# Side chains at the interface of a YgiN minibinder

The target was the quinol monooxygenase YgiN from Actinomycetes.

Target sequence: MTTTVVAEIRPLAGQEREVEQALRAAVTRVLAEDRGCERYELNTDPTDGSYVMIERWADEAALAEHAAGPAFADLGTALEGRLAQPIVVRALHPLT

Starting minibinder sequence: GKVISLSEGEKEEILKAIADQGGFDSKEFLEGSEILQVLQLGENTLQILLAYLERDGEYEAENYLVATVKKVGDKWKVTFYAEIKTPPKPIQ

This is the structural model for those sequences.
């Protein structure tokens, strides 16, 4: 079953550049390396300047592989100490 | 990184640290969670992939959590934390 993912990423004050750089590198790497990735799009929320990742995965196994995979692990390492809150990712069932 | 196994004592310590970070009740989290993979990223750094149950009334979701933990002294500390929330479904 195809899965849509929405994730909010909120940098600590002063860490925005480093967080964005890590997220941009992750976009390039996930699109190149992670099986079943159909969309991996980095956005800013104009309301508060937070980052929003919007993703589409061919199936739940592909999302699980991404979560366990090296691209996400390296993103986690790059984001250590730079976030105001944990990342909460919502997996959604697309209606279209 | 290299997939490894942990002792039961290490699993309990790490799950408790994750529960504290996420604001879960430690006893409920230990009972309702399952470590799916431990990946060694460095000598004292692990990535933990786990599943846990979240219940609200008559609904439940099997969620996932990815955490990086580093050993500081003789204790594991959470240094990165991401939750993957799935849609809740009725408990049957």
């Amino acid at each position: 079953m195809t899965t849509t993912v929405v994730a909010e990423i909120r940098p600590l004050a002063g860490q925005e550049r480093e967080v964005e750089q890590a997220l941009r590198a992750a976009v390039t790497r996930v699109l190149a390396e992670d099986r079943g990735c159909e969309r991996y799009e980095l956005n800013t929320d104009p309301t508060d300047g937070s980052y929003v990742m919007i993703e589409r995965w061919a199936d739940e196994a592909a999302l699980a592989e991404h979560a366990a995979g090296p691209a996400f692990a390296d993103l986690g390492t790059a984001l250590e100490g730079r976030l105001a809150q944990p990342i909460v990712v919502r997996a959604l069932h697309p209606l279209t | 990184g290299k997939v490894i196994s942990l002792s039961e004592g290490e699993k309990e310590e790490i799950l408790k640290a994750i529960a504290d970070q996420g604001g879960f009740d430690s006893k409920e989290f230990l009972e309702g969670s399952e470590i799916l993979q431990v990946l060694q990223l460095g000598e004292n750094t692990l990535q933990i992939l786990l599943a846990y149950l979240e219940r609200d009334g008559e609904y439940e979701a099997e969620n996932y959590l990815v955490a990086t933990v580093k050993k500081v002294g003789d204790k594991w500390k959470v240094t990165f934390y991401a939750e993957i929330k799935t849609p809740p479904k009725p408990i049957q």

All structures and binding effects here were computed, and would need experiments to confirm them.

## Strand 4 and its neighbors

The first design made the change E83→V on binder strand 4, where the glutamate formed backbone hydrogen bonds with target I87 and V89. It was predicted to stabilize the complex and became the current lead. Valine kept those bonds, though binder K85 lost contact with target V88. Valine's preference for strands may have steadied the pairing.

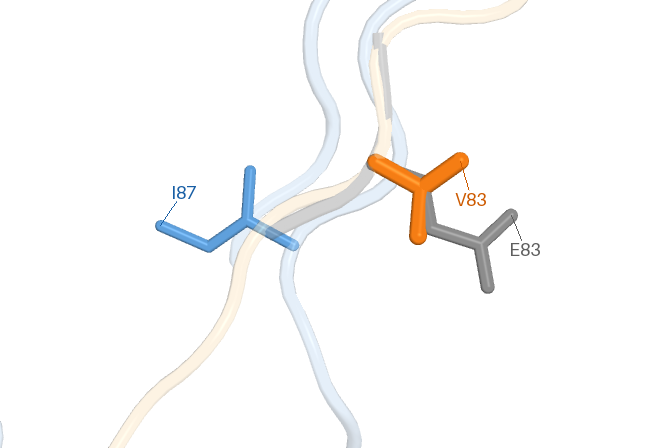
E83→V near target I87, with the old side chain gray, the new one orange and the target residue blue. Throughout, dashed lines are the polar contacts of just the one model drawn; only those that persist from model to model count as bonds in the text.

Next came F80→H and Y81→W on the same strand. F80 had rested against target F72, G76, L79 and I87, while Y81 touched target P86 and bonded to the I87 backbone. The pair was predicted to destabilize the complex greatly. No reliable binding arrangement emerged. A polar histidine may have suited that greasy patch poorly, but neither change was tested alone.

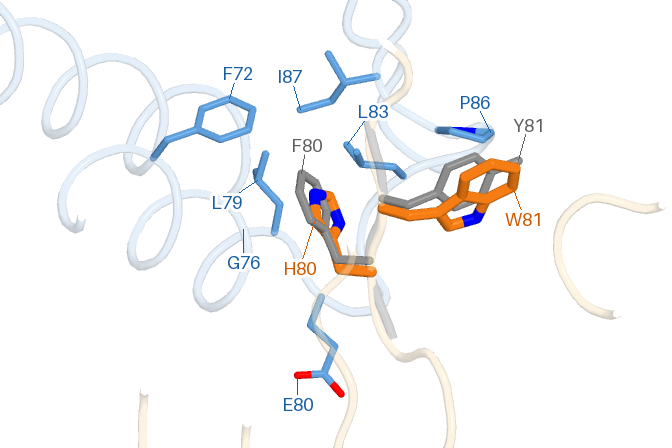
F80→H and Y81→W with target F72, G76, L79, P86 and I87.

Another design combined Y81→F with V66→W on strand 3, where valine touched target A67 and F72. The prediction was a much less stable complex, with the binder's placement uncertain. Tryptophan may have been too bulky, although losing the tyrosine hydroxyl could also have mattered.

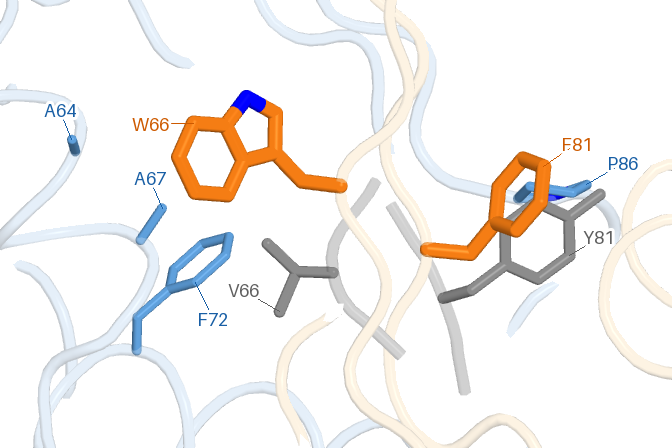
V66→W and Y81→F with target A64, A67, F72 and P86.

## The face of the binder's sheet

On strand 2, Q47→H replaced a glutamine that touched target A68. This was predicted to stabilize the complex greatly, and it joined the current lead. Histidine hydrogen-bonded to the backbone of target A67 and lay against A68, F72 and A73, so its ring probably offered both a polar anchor and a flat packing surface. Binder Q37 and L49 also reached target A68, and binder L39 met target P70, though binder Y81 lost its backbone bond.

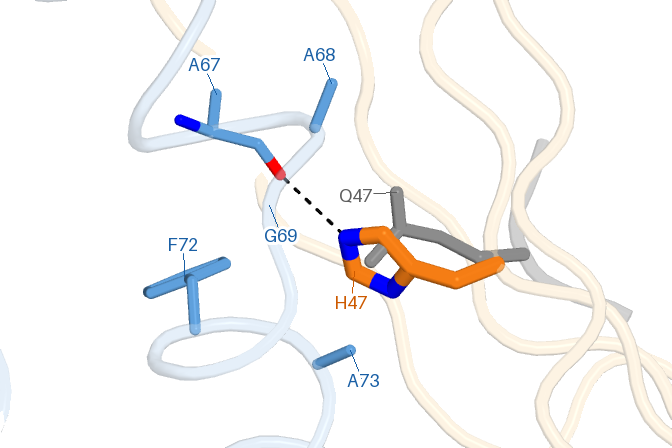
Q47→H with target A67, A68, G69, F72 and A73.

I84→F enlarged a strand 4 residue that sat against target V89. The change was predicted to destabilize the complex. Phenylalanine kept that contact and added target A67, so the contacts alone did not explain the result. Branched isoleucine may simply have fitted the strand better.

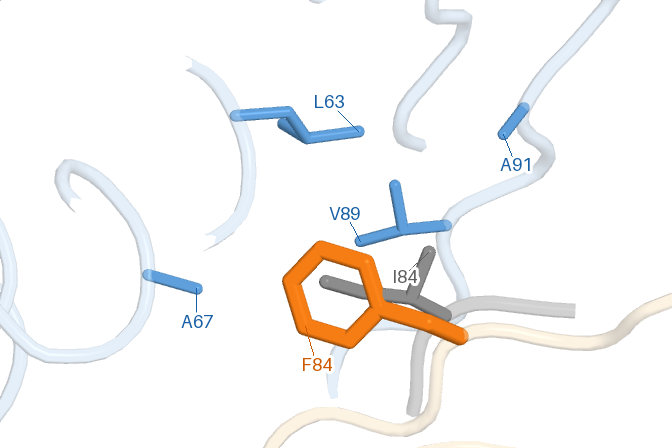
I84→F with target L63, A67, V89 and A91.

L41→A and I84→V shortened two side chains, the strand 1 leucine touching target A73 and the isoleucine touching target V89. Together they were predicted to destabilize the complex severely. The binder had no dependable placement. Lost hydrophobic packing was a plausible cause, at either position or both.

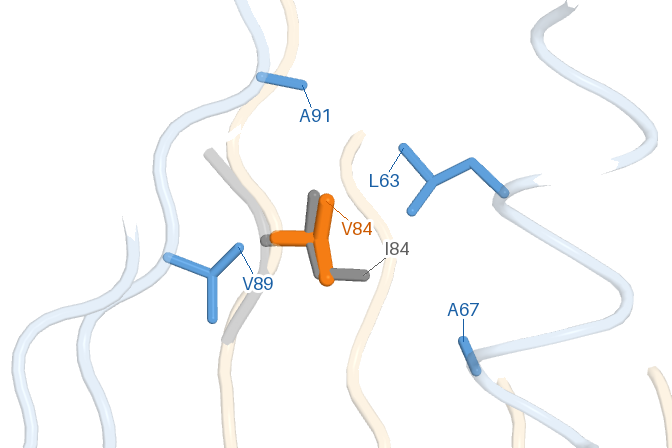
I84→V with target L63, A67, V89 and A91.

The same leucine changed again in L41→D, paired with T79→H on strand 4, where threonine touched target E80. A large loss of stability was predicted, again without a trustworthy bound structure. Aspartate would have put a charge beside nonpolar target A73, but its effect could not be separated from the histidine's.

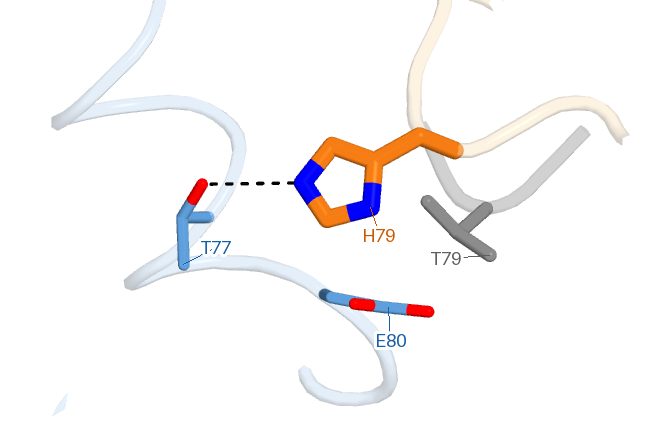
T79→H with target T77 and E80.

H47→N replaced the histidine that bonded to target A67 and touched A68, F72 and A73. It was predicted to destabilize the complex sharply. Asparagine retained only the A73 contact, and binder Q37 and L39 lost their packing against target A68 and P70. A small polar group apparently could not stand in for the ring.

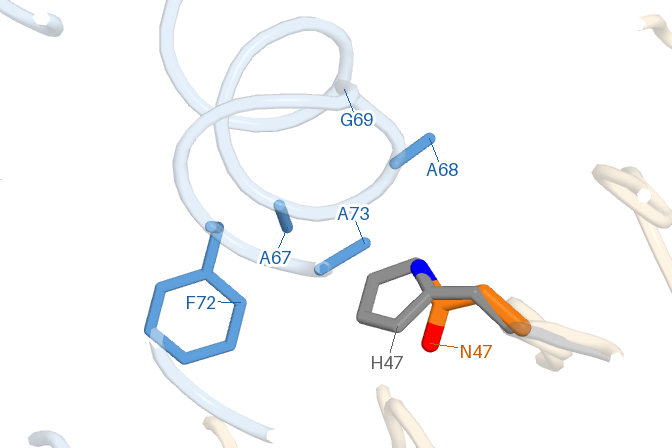
H47→N with target A67, A68, G69, F72 and A73.

## Along strands 3 and 4

K85→L altered a strand 4 lysine that, in the current lead, touched target V88 and formed backbone bonds with V89 and A91. Predicted stability was about the same, so lysine stayed. Leucine preserved those contacts, while binder V83 reached target V88 and binder Y81 regained its backbone bond. Position 85 probably contributed mainly through its backbone.

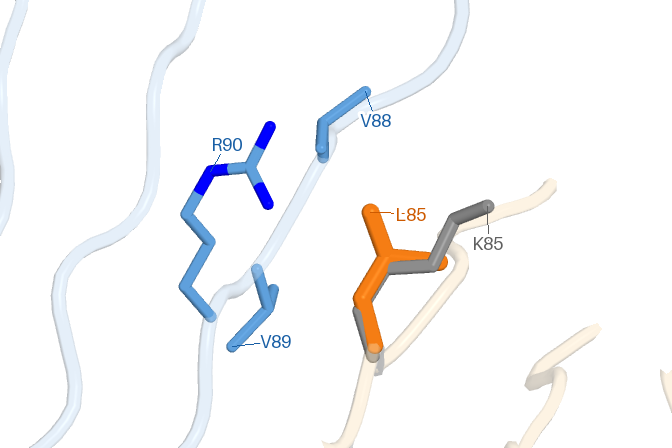
K85→L with target V88, V89 and R90.

V66→A trimmed the strand 3 valine facing target A67 and F72. The smaller residue was predicted to stabilize the complex and was carried forward. Alanine kept both contacts, binder Y64 reached target E60, and binder Y81 recovered its bond to target I87. Less bulk may have let the sheet settle against the target's helices, consistent with the earlier design containing tryptophan here.

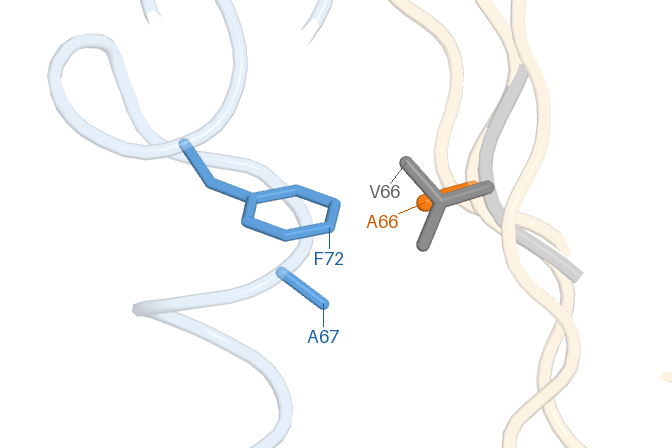
V66→A with target A67 and F72.

F80→R put a charged side chain in place of the ring nestled among target F72, G76, L79 and I87. The complex was predicted to be about as stable as before, and the current lead kept phenylalanine. Arginine touched only G76, and binder Y81 lost its backbone bond. The contacts did not explain why this was tolerated.

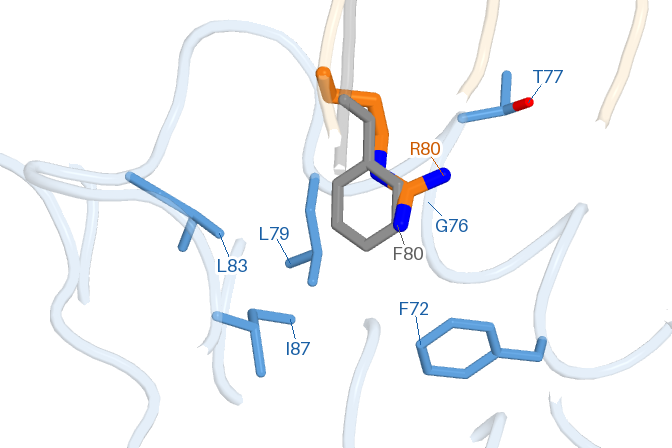
F80→R with target F72, G76, T77, L79, L83 and I87.

## The N-terminus and the edges of the sheet

G1→H and Y81→M were made together. The N-terminal glycine had no lasting target contact, while the tyrosine touched target P86 and bonded to the I87 backbone. This design was predicted to stabilize the complex, and both changes entered the current lead. Histidine met target P70 and D74, hydrogen-bonding to the latter, and methionine preserved the tyrosine's contacts, though binder H47 lost touch with target F72. The new terminal contacts may have helped, but neither change could be credited alone.

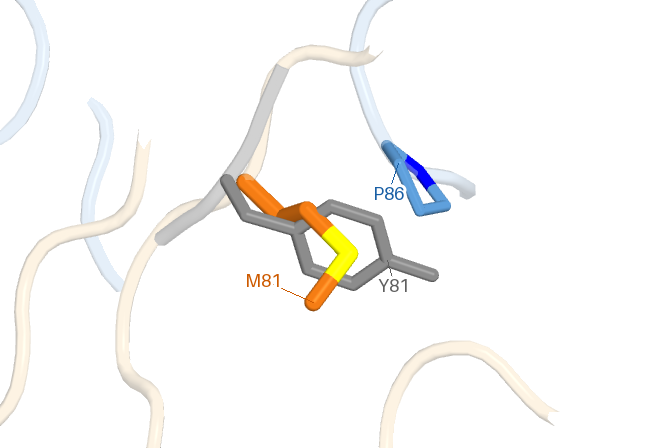
Y81→M beside target P86.

On strand 1, Q37→V replaced a glutamine that touched target A68 and hydrogen-bonded to its backbone. Little difference in stability was predicted, and the change was not kept. Valine held the contact without the bond, suggesting that the bond added little.

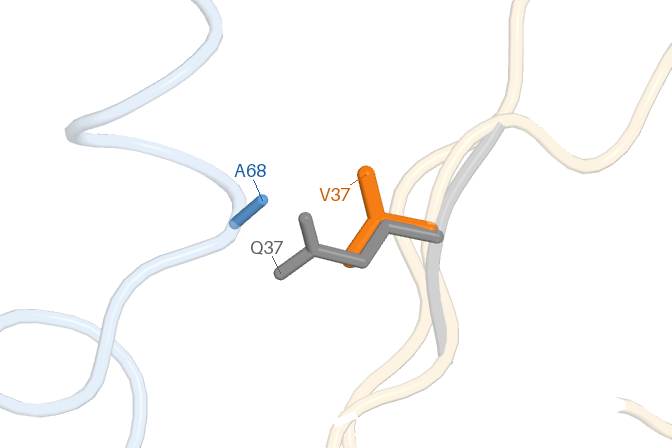
Q37→V beside target A68.

K70→R exchanged the strand 3 lysine that formed a salt bridge with target E80. It left predicted stability essentially level, so lysine remained. Arginine kept the bridge, binder T79 gained a hydrogen bond to E80, and binder H47 touched target F72 again. Either positive side chain seemed adequate opposite this acid.

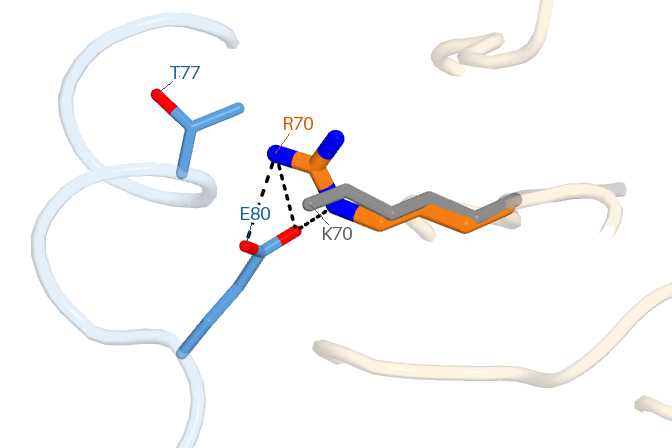
K70→R with target T77 and E80.

F80→N removed the ring that now contacted target F72, G76, L79, L83 and I87. This was predicted to destabilize the complex greatly. Asparagine reached only G76, and binder Y64 lost target A64, although binder H47 regained target F72. Arginine had also kept only G76, so lost contacts were not the whole explanation. Its long, partly hydrocarbon chain may have covered the patch in a way that short, polar asparagine could not.

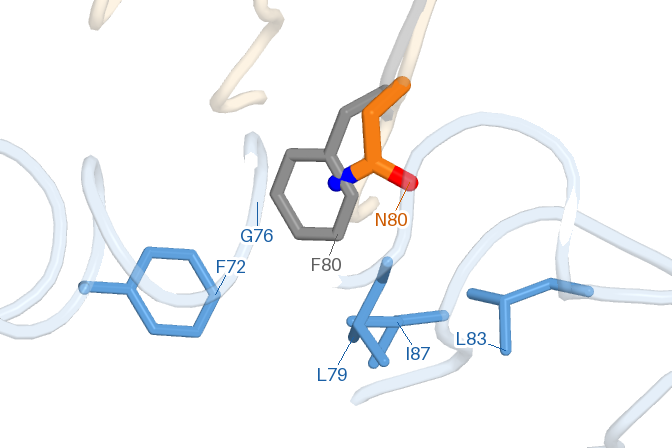
F80→N with target F72, G76, L79, L83 and I87.

## Helix 1 and the outer strands

A19→K changed an alanine in binder helix 1 that made no persistent contact with the target. The predicted effect was negligible, and the current lead stood. Lysine likewise stayed clear of the target, which probably explained the result, although binder H1 lost its packing against target D74.

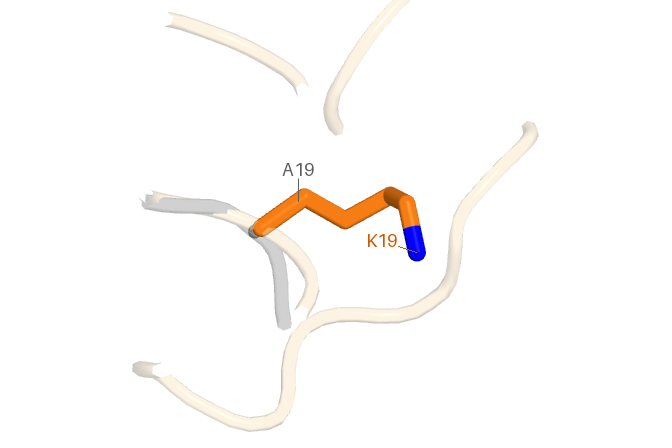
A19→K, with no target residue close enough to be drawn.

Q37→M revisited the glutamine bonded to the backbone of target A68. It was predicted neither to stabilize nor to destabilize the complex appreciably, and glutamine stayed. Like valine, methionine touched A68 without the hydrogen bond, suggesting again that simple packing was enough.

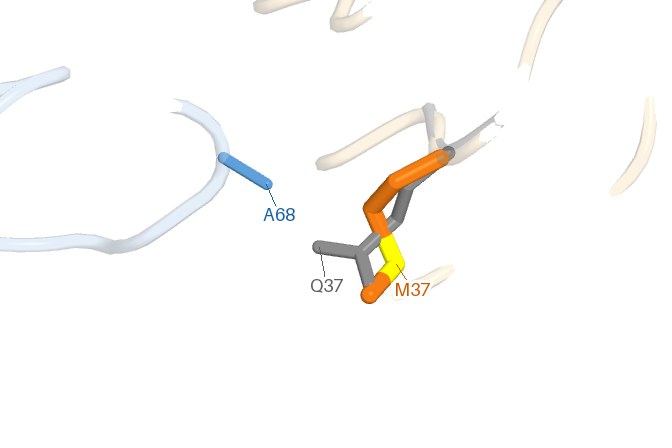
Q37→M beside target A68.

L41→Y placed an aromatic ring where leucine lay against target A73. The design was predicted to destabilize the complex. Tyrosine lost A73 and only grazed target D74 and T77. Binder H1 also lost its packing against D74, while binder H47 and K70 gained packing against target F72 and E80, respectively. The ring probably fitted less snugly than leucine.

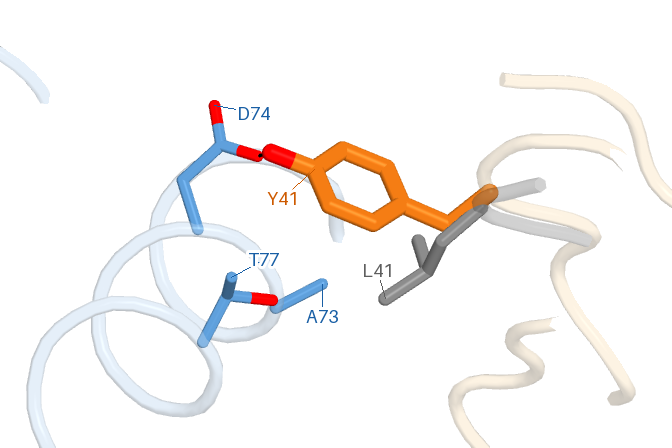
L41→Y with target A73, D74 and T77.

V83→T introduced a hydroxyl where the strand 4 valine paired with the backbone of target I87 and V89. Predicted stability hardly moved, and valine was retained. Threonine made the same bonds, and its similar branched shape probably supported the strand equally well.

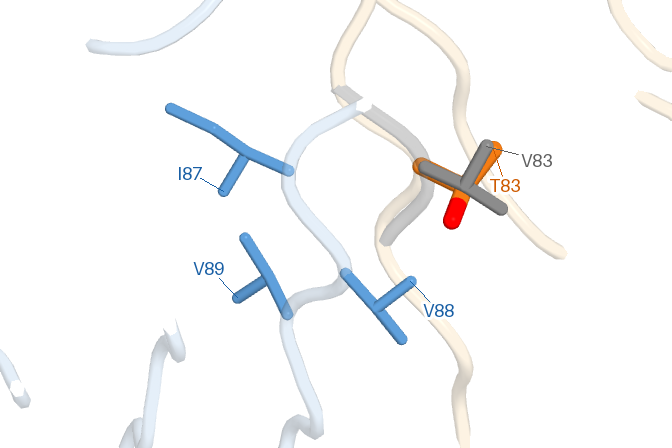
V83→T with target I87, V88 and V89.

## The interface as a whole

The best design carried E83→V, Q47→H, V66→A, G1→H and Y81→M. Its complex was predicted to be far more stable than the starting one, with a confidently modelled interface.

Final sequence: HKVISLSEGEKEEILKAIADQGGFDSKEFLEGSEILQVLQLGENTLHILLAYLERDGEYEAENYLAATVKKVGDKWKVTFMAVIKTPPKPIQ

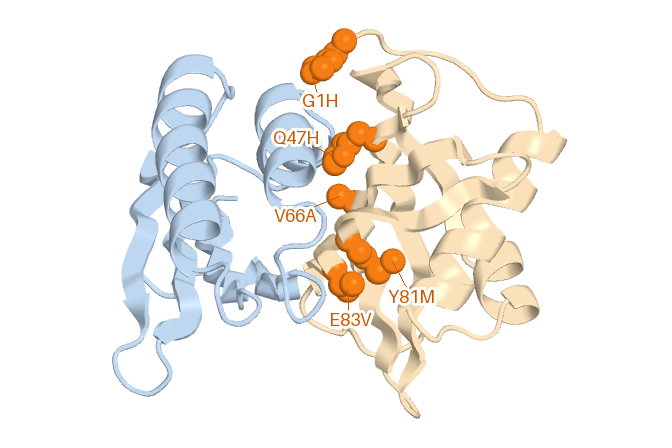
The final complex, with the target pale blue, the binder pale orange and side chains that differ from the start as orange spheres.

The predictions favored a binder that paired strand 4 with target I87, V89 and A91 while laying its sheet against the target's helices. In that strand, they preferred valine or threonine to glutamate at 83 and isoleucine to phenylalanine at 84, and accepted lysine or leucine at 85. Binder position 80 did best with a large side chain, either phenylalanine against the hydrophobic patch around target F72 or, less explicably, arginine.

Facing the helices, the favored binder residues were histidine at 47, a small alanine at 66 and leucine at 41. Lysine or arginine at 70 served opposite target E80. Binder H1 and M81 were favored as a pair, while positions 19 and 37 tolerated the changes tried.

The predictions argued against asparagine at binder position 47 or 80, tyrosine at 41 and phenylalanine at 84. Tryptophan at 66, histidine at 80 and alanine or aspartate at 41 also looked risky, though each was seen only alongside another change.